Interviewer: The target is Lipocalin-like domain-containing protein from Acinetobacter nectaris, possibly one domain of it, and its sequence is: MKLYRTIILLSCSIPLIACAQTNSILKGQENFIGHWKAPHSEIVVDRNGTFKYSSAYQTENKTANTFEQSSSQSNISAPISQINNQKIQVGTGDFSTTFNVNKPPYQQNGAWHMTINSENYSK
The starting binder is a nanobody, numbered sequentially along its chain: QVQLVETGGGLVQPGGSLRLSCTASGFTFSIFVMTWYRQAPGKQRELVAVISSNGGSTNYTDSVRGRFTISRDNTKNMVYLQMNSLKPEDTAVYYCNVLFSSSWGQGTQVTVSS

Folding the sequences together gives this model.
């Protein structure tokens, strides 16, 4: 039926339909896809194969007489070159950045969790 | 507020040397690949040097290879750029950054002039 094939083709040609297509780098690792939050950082694994990492560090310097607080941000956005149950790698070769997967995505208490570089994320 | 802070720029004569320092906040520094970029007036920001997270690998743009050396000290959260045999065309604002980051600090001005 031409109508069913036309609907399928239309579903692949719209930006929302392009968001349904999963980059081949994520094949078998689709549970990583999403927006993950930890207390001081966020990870986005986009269906298009982009990895984003945002963090805000607050450093507190306390003395008997003073309280100082500073913050810093690291915002990375790059294509995933490798993703599995042991690591998420962005960039290639000797200048790749590797995020260690301590616990790959799992469900617990109705939510998804993972542990990356010893930080606990949920979505 | 301290994030990535570049220091050590200045005015120097051609053939001179400067050492730039980059101080990073936070203990995640050691997992990231670090870079130096520069931006001359009227030009796009360009990559100058890159160093792997453990410091084991470095690379440079062709115009600085053999003159500049990037290094890091992960115990101090520091990145350095040793600049030797400076030329007027090295005049720029120099920035350190985490590779793939779009967030930029103020940079440090290097001016090479006779």
Structures and outcomes alike are computed: each verdict on binding comes from scoring a predicted interface, not from a measurement. The first mutant is F32N + S52A. What do those residues do beforehand?

Designer: Phe32 sits in the binder's CDR1 and packs against Tyr53, Ile76 and Thr97 of the target. Ser52, in CDR2, rests on the target's Phe95. The double mutant is expected to reduce affinity severely, so the starting design remains the best design so far. The model no longer places the binder on the target with any confidence, leaving no new contacts to read. A likely factor is that asparagine is polar and smaller than phenylalanine, a poor match for a greasy patch, but the two mutations aren't separated here.

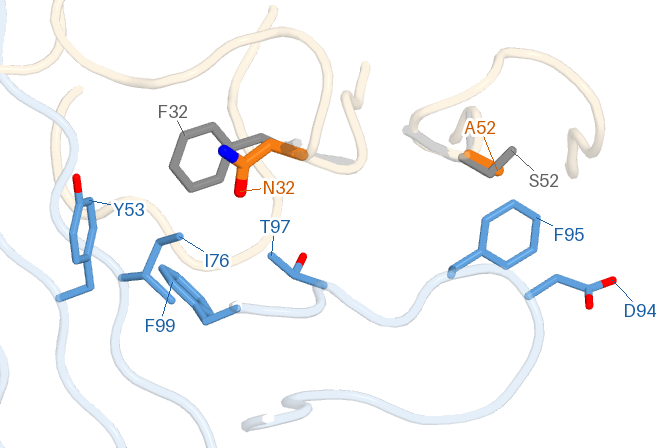
F32N + S52A laid onto the earlier design's pose, with the old side chains in gray, the new ones in orange and target residues including Tyr53, Ile76, Phe95 and Thr97 in blue. These views use one predicted model apiece and draw its polar contacts as dashes; the text counts only contacts that most of the models share.

Interviewer: Next is F32I + T58Q. What changes there?

Designer: Phe32 again gives up its place against Tyr53, Ile76 and Thr97, this time to an aliphatic side chain. Thr58, in CDR2, only grazes the target's Phe95 before it becomes glutamine. This mutant scores far below the best design so far, which stays unchanged. Once more the predicted pose falls apart. Isoleucine is hydrophobic but has no aromatic ring, which may matter at position 32, though T58Q could share the blame.

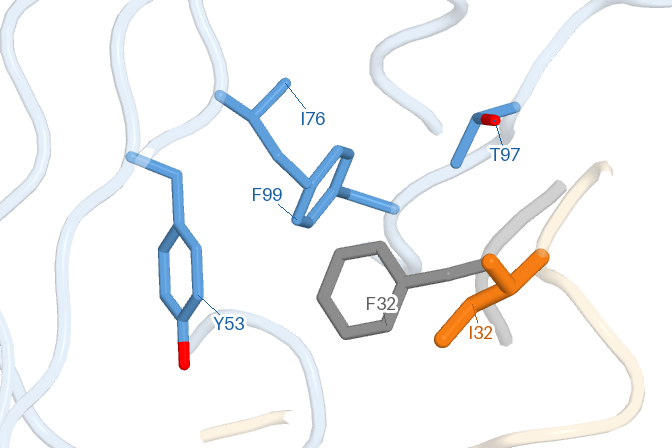
F32I, shown near target residues Tyr53, Ile76, Thr97 and Phe99.

Interviewer: What about F32Y + S101H, which keeps an aromatic ring at position 32?

Designer: Tyrosine is phenylalanine plus a hydroxyl, so F32Y is a modest change in shape. Ser101 is in CDR3, where its side chain hydrogen-bonds to the backbone of the target's Asn75. Binding is predicted to be badly impaired, and neither mutation is kept. No dependable interface is left to examine. The added hydroxyl may be unwelcome among hydrophobic neighbors, but the bulkier histidine might equally be responsible.

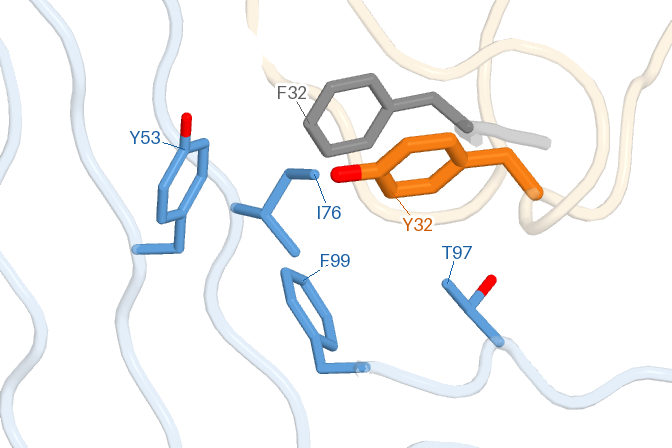
F32Y, shown near target residues Tyr53, Ile76, Thr97 and Phe99.

Interviewer: Now a mutation on its own, S52F. Does Ser52 have room to grow?

Designer: Ser52 is a small CDR2 residue lying against the target's Phe95, so an aromatic ring there could either stack or clash. The prediction is a large loss of affinity, and the serine stays. The model finds no trustworthy placement for the mutant. Since this is the only mutation, the result belongs to it, and the likely reason is size: phenylalanine is far bulkier than serine.

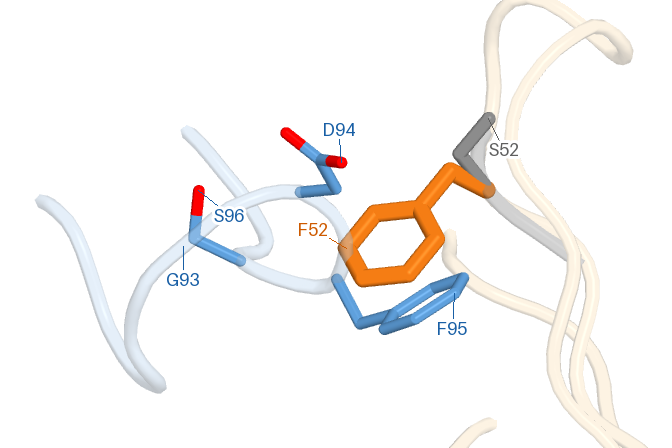
S52F laid onto the earlier design's pose, near target residues Gly93, Asp94, Phe95 and Ser96.

Interviewer: And F32L + S52G, which touches both of those positions again?

Designer: Leucine would have to replace the ring of Phe32 against Tyr53, Ile76 and Thr97, while glycine strips away the Ser52 side chain beside Phe95. Compared with the best design so far, the mutant scores very much lower, and it is dropped. Here too the binder loses its confident position. Leucine, like isoleucine, is greasy without being aromatic, which fits the idea that position 32 wants a ring, but S52G clouds the reading.

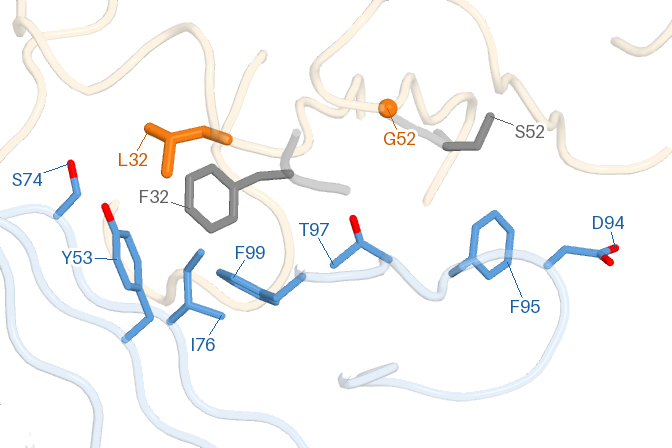
F32L + S52G, shown near target residues including Tyr53, Ile76, Phe95 and Thr97.

Interviewer: L99K puts a positive charge into CDR3. What is Leu99 doing there?

Designer: Rather little: it lightly brushes the target's Ile76 and Phe95. The mutant is predicted to improve binding, so L99K is carried forward and becomes part of the best design so far. The lysine side chain now hydrogen-bonds to the backbone of Phe95. That is a plausible source of the gain, because leucine's side chain cannot form a hydrogen bond at all.

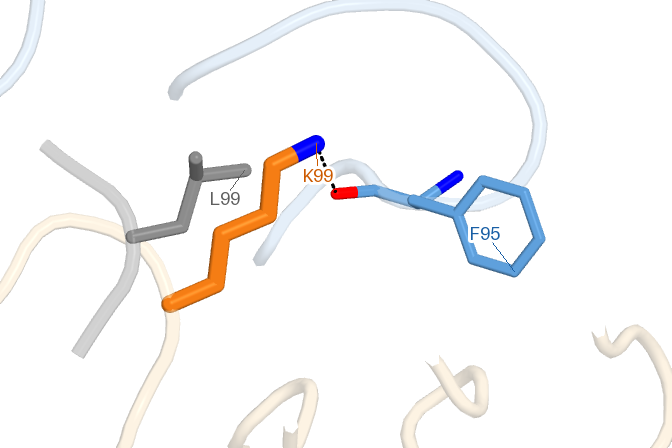
L99K, shown beside target residue Phe95.

Interviewer: T58L returns to position 58, this time alone. What is at stake?

Designer: Thr58 has only a slight contact with the target's Phe95, and leucine offers a larger, greasier side chain. Predicted affinity is essentially unchanged, so the threonine stays. Leu58 also does no more than skim Phe95. The extra hydrophobic surface probably finds little of the target to cover.

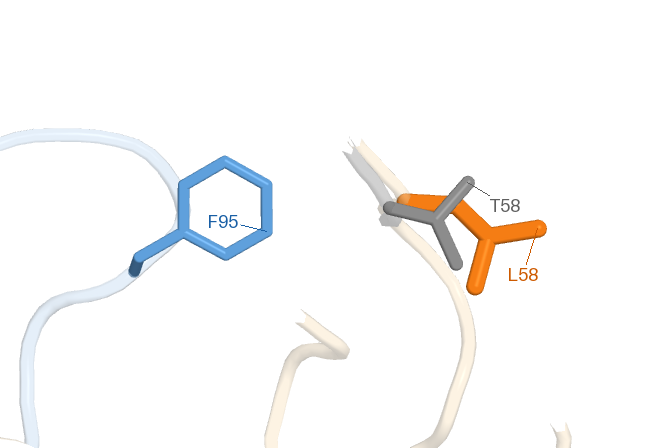
T58L, shown beside target residue Phe95.

Interviewer: V50M also sits in CDR2. Does a longer side chain do anything for Val50?

Designer: Val50 packs on the target's Phe95, and methionine is a longer, more flexible hydrophobe. The mutant scores level with the best design so far and isn't adopted. Met50 keeps the packing on Phe95, while Ser101 elsewhere loses its hydrogen bond to the backbone of Asn75. One hydrophobic side chain seems to stand in for the other.

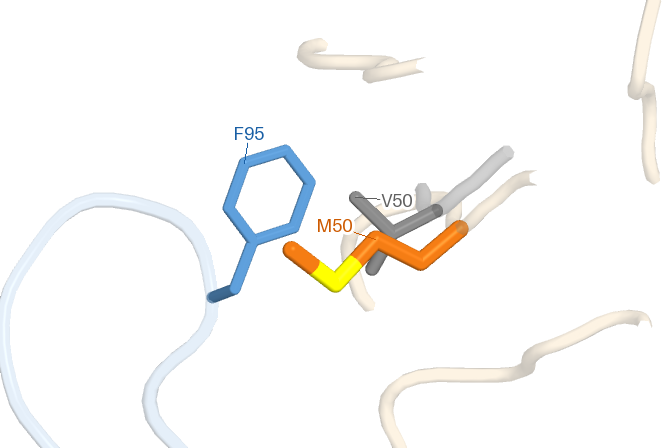
V50M, shown beside target residue Phe95.

Interviewer: F27S + T28I changes two neighbors in CDR1. What do they touch?

Designer: Neither Phe27 nor Thr28 has a steady contact with the target. The pair is expected to enhance affinity, and both mutations join the best design so far. Ile28 now packs on the target's Tyr53, whereas Ser27 still makes no steady contact. Isoleucine's greater hydrophobic surface may help against that aromatic residue, but the mutations arrive together and the gain can't be assigned to either.

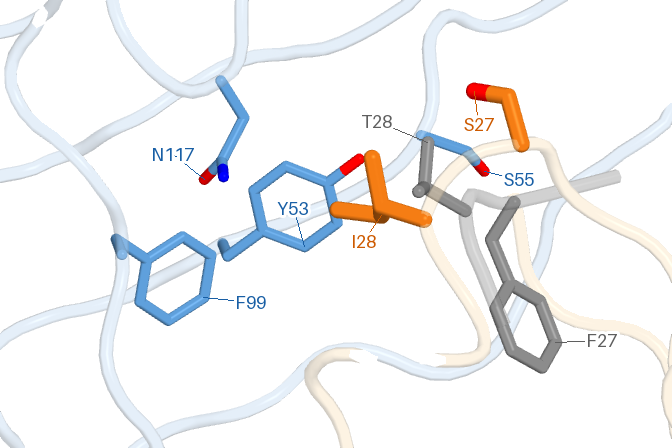
F27S + T28I, shown near target residues Tyr53, Ser55, Phe99 and Asn117.

Interviewer: Then I51L, a swap between two residues of the same size?

Designer: Ile51, in CDR2, just reaches the target's Phe95. Leucine has the same atoms arranged differently. No real shift in binding is predicted, and the isoleucine remains. Leu51 makes the same faint contact, and Ile31 picks up packing on Thr97. So conservative a swap would be expected to change little.

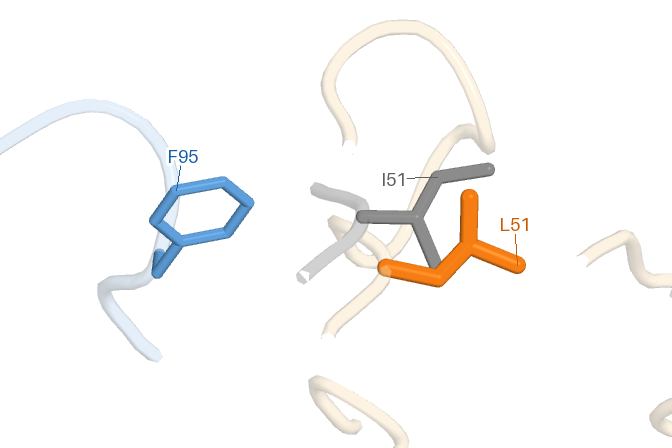
I51L, shown beside target residue Phe95.

Interviewer: Position 51 comes up again in I51N + V98W. What does Val98 contribute?

Designer: Val98, in CDR3, packs on the target's Ile76, while Ile51 still has its marginal contact with Phe95. The double mutant scores below the best design so far, a plain loss, and neither mutation is kept. Yet Trp98 spreads over Gln73, Ser74 and Ile76, Phe32 gains a contact with Thr97, and Val33 gains one with Ser96. Asn51 touches Phe95 as lightly as before, and Gln1 loses its packing on Ser55. The contacts don't account for the drop, nor do they show which mutation causes it.

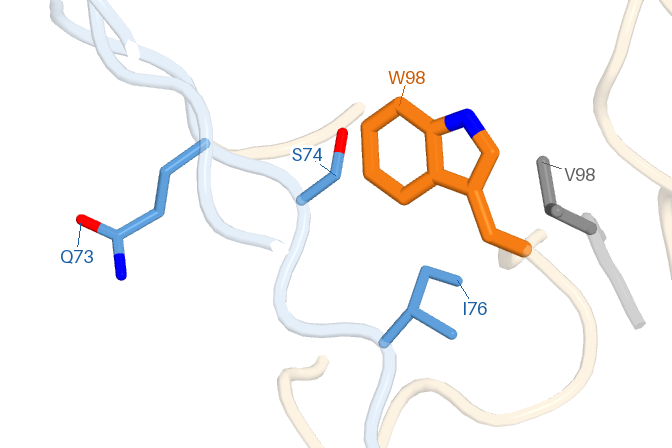
V98W, shown near target residues Gln73, Ser74 and Ile76.

Interviewer: F100W enlarges another aromatic residue. What is Phe100's role?

Designer: It is a CDR3 anchor. Its backbone pairs with the backbone of the target's Ser77 through a hydrogen bond, and its side chain packs on Ala78, Val90 and Gly91. Predicted binding neither rises nor falls noticeably, so Phe100 stays. Trp100 keeps all of that and adds packing on Ile76 and Ser96, while Ile31 and Phe32 both gain contact with Thr97. Both side chains are large aromatics, which may be why the site accepts either, but the added contacts bring no predicted benefit.

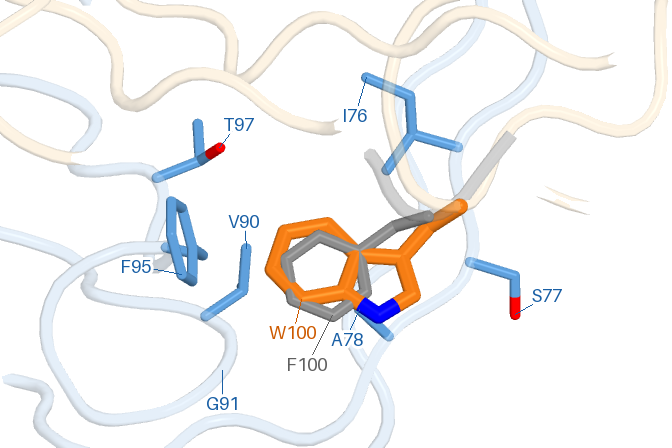
F100W, shown near target residues including Ile76, Ser77, Ala78, Val90 and Gly91.

Interviewer: Next, I31Y + S102Q. Where do these two residues sit?

Designer: Ile31 is in CDR1 and packs on the target's Phe99. Ser102 is in CDR3 and barely meets Asn75. This mutant is expected to reduce affinity drastically, and the best design so far stands. Tyr31 packs on Asn117 instead of Phe99, Gln102 has the same glancing contact as the serine, and Gln1 gains packing on Gln73. Trading a hydrophobic partner for a polar one may be costly, although S102Q has yet to be judged separately.

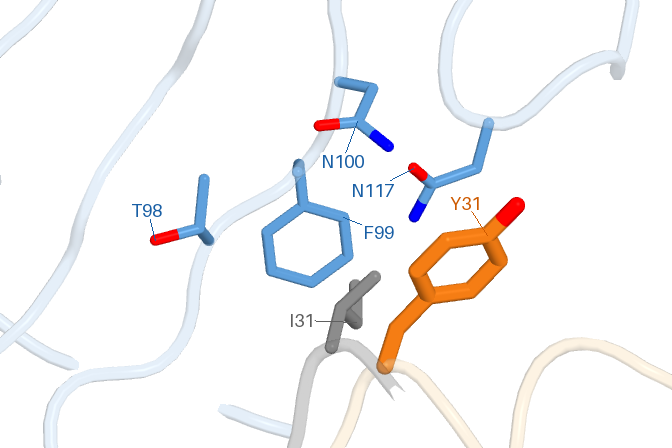
I31Y, shown near target residues Thr98, Phe99, Asn100 and Asn117.

Interviewer: S57V removes a hydroxyl from CDR2. What was it doing?

Designer: Ser57 hydrogen-bonds to the target's Asp94 and also packs on Asp94 and Phe95. The mutant comes out about even with the best design so far, and the serine is retained. Val57 loses the hydrogen bond but keeps the packing on both residues. Perhaps valine's greasier surface makes up for the missing polar contact.

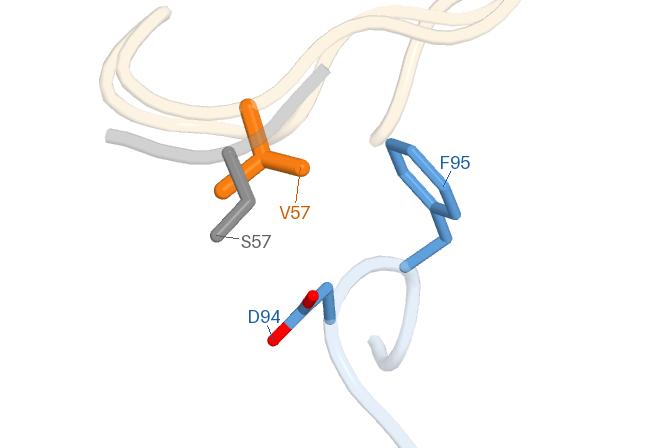
S57V, shown near target residues Asp94 and Phe95.

Interviewer: G26M gives a side chain to a glycine in CDR1. Does Gly26 touch anything?

Designer: It has no steady contact with the target. Binding is predicted to improve, so G26M is carried forward into the best design so far. Met26 itself merely grazes Ser74. Nearby, the Gln3 side chain gains a hydrogen bond to the backbone of Ser55, while Gln1 gives up its packing on Ser55. These small rearrangements don't clearly explain the gain.

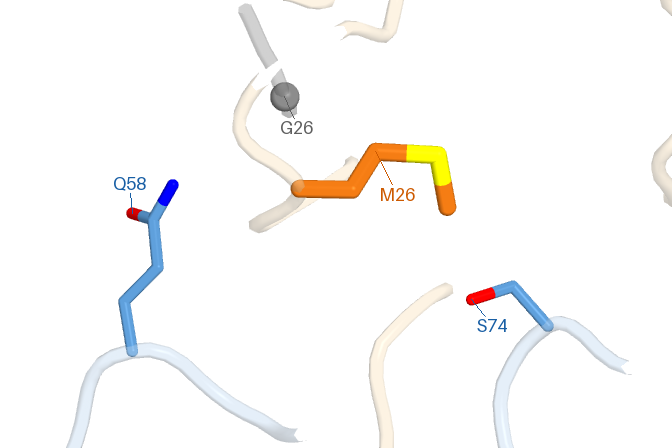
G26M, shown near target residues Gln58 and Ser74.

Interviewer: So S102Q now gets its own test?

Designer: Yes, with Ser102 still only skirting the target's Asn75. Its predicted affinity matches that of the best design so far, and the serine stays. Gln102 lightly touches Asn75 and Ser77, so the longer polar side chain gains no firm hold. This also makes I31Y the likelier cause of the earlier double mutant's collapse, though the background has since changed.

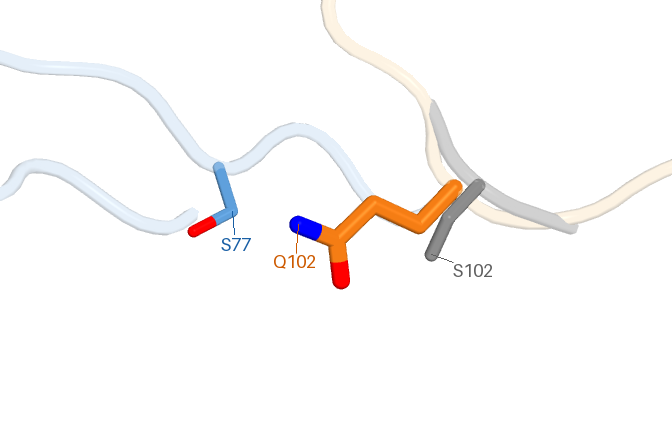
S102Q, shown beside target residue Ser77.

Interviewer: And S101R, a long, charged side chain in CDR3?

Designer: In the best design so far, Ser101 has just a slight contact with the target's Asn75. The mutant scores neither above nor below in any meaningful way, so it isn't taken up. Arg101 packs on Ser74, but Gln3 loses its hydrogen bond to the backbone of Ser55. The gain and the loss may offset each other.

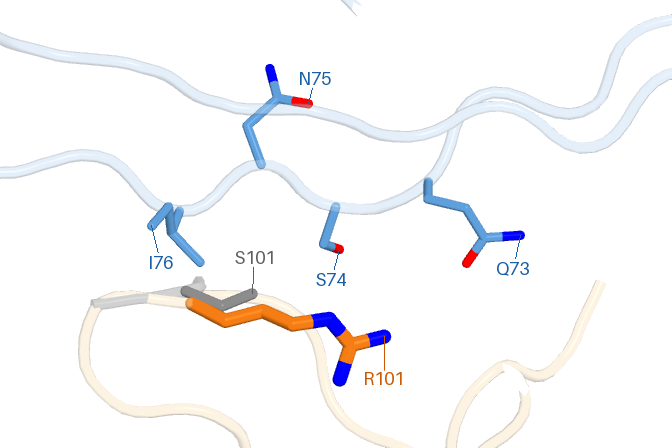
S101R, shown near target residues Gln73, Ser74, Asn75 and Ile76.

Interviewer: Which design comes out on top, and how does it compare with the start?

Designer: It carries G26M, F27S, T28I and L99K, and it scores far above the starting design in predicted binding. Its full sequence is: QVQLVETGGGLVQPGGSLRLSCTASMSIFSIFVMTWYRQAPGKQRELVAVISSNGGSTNYTDSVRGRFTISRDNTKNMVYLQMNSLKPEDTAVYYCNVKFSSSWGQGTQVTVSS

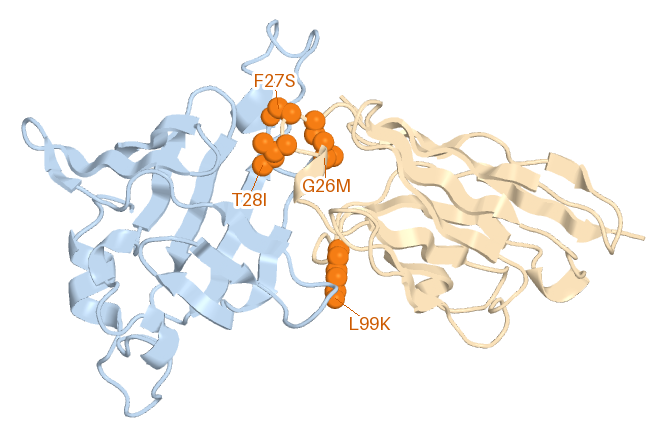
The whole final complex, with the target in pale blue, the binder in pale orange and the side chains that differ from the start as orange spheres.

Interviewer: What, then, does this target want from a binder?

Designer: The predictions favor a mostly hydrophobic surface with a few well-placed polar contacts. Phe32 belongs against Tyr53, Ile76 and Thr97: asparagine, isoleucine, tyrosine and leucine all accompany large losses, though always alongside a second mutation. Position 100 wants a large aromatic, and phenylalanine and tryptophan serve equally well.

Around the target's Phe95, position 50 accepts valine or methionine, and position 52 should avoid a bulky aromatic. Alanine and glycine at 52 remain unresolved, having been tried only with changes to Phe32. Position 57 tolerates serine or valine, so its hydrogen bond to Asp94 looks dispensable. Lysine at 99 is favored for its reach to the backbone of Phe95.

In CDR1, keep isoleucine at 31, facing Phe99, and be wary of tyrosine there. Isoleucine at 28, facing Tyr53, is promising, but its benefit is tied up with F27S. Methionine at 26 helps for reasons the contacts leave unclear.

Finally, more contact isn't automatically better. Larger side chains at 58, 101 and 102 bring no predicted gain on their own, and I51N + V98W loses ground despite its added packing.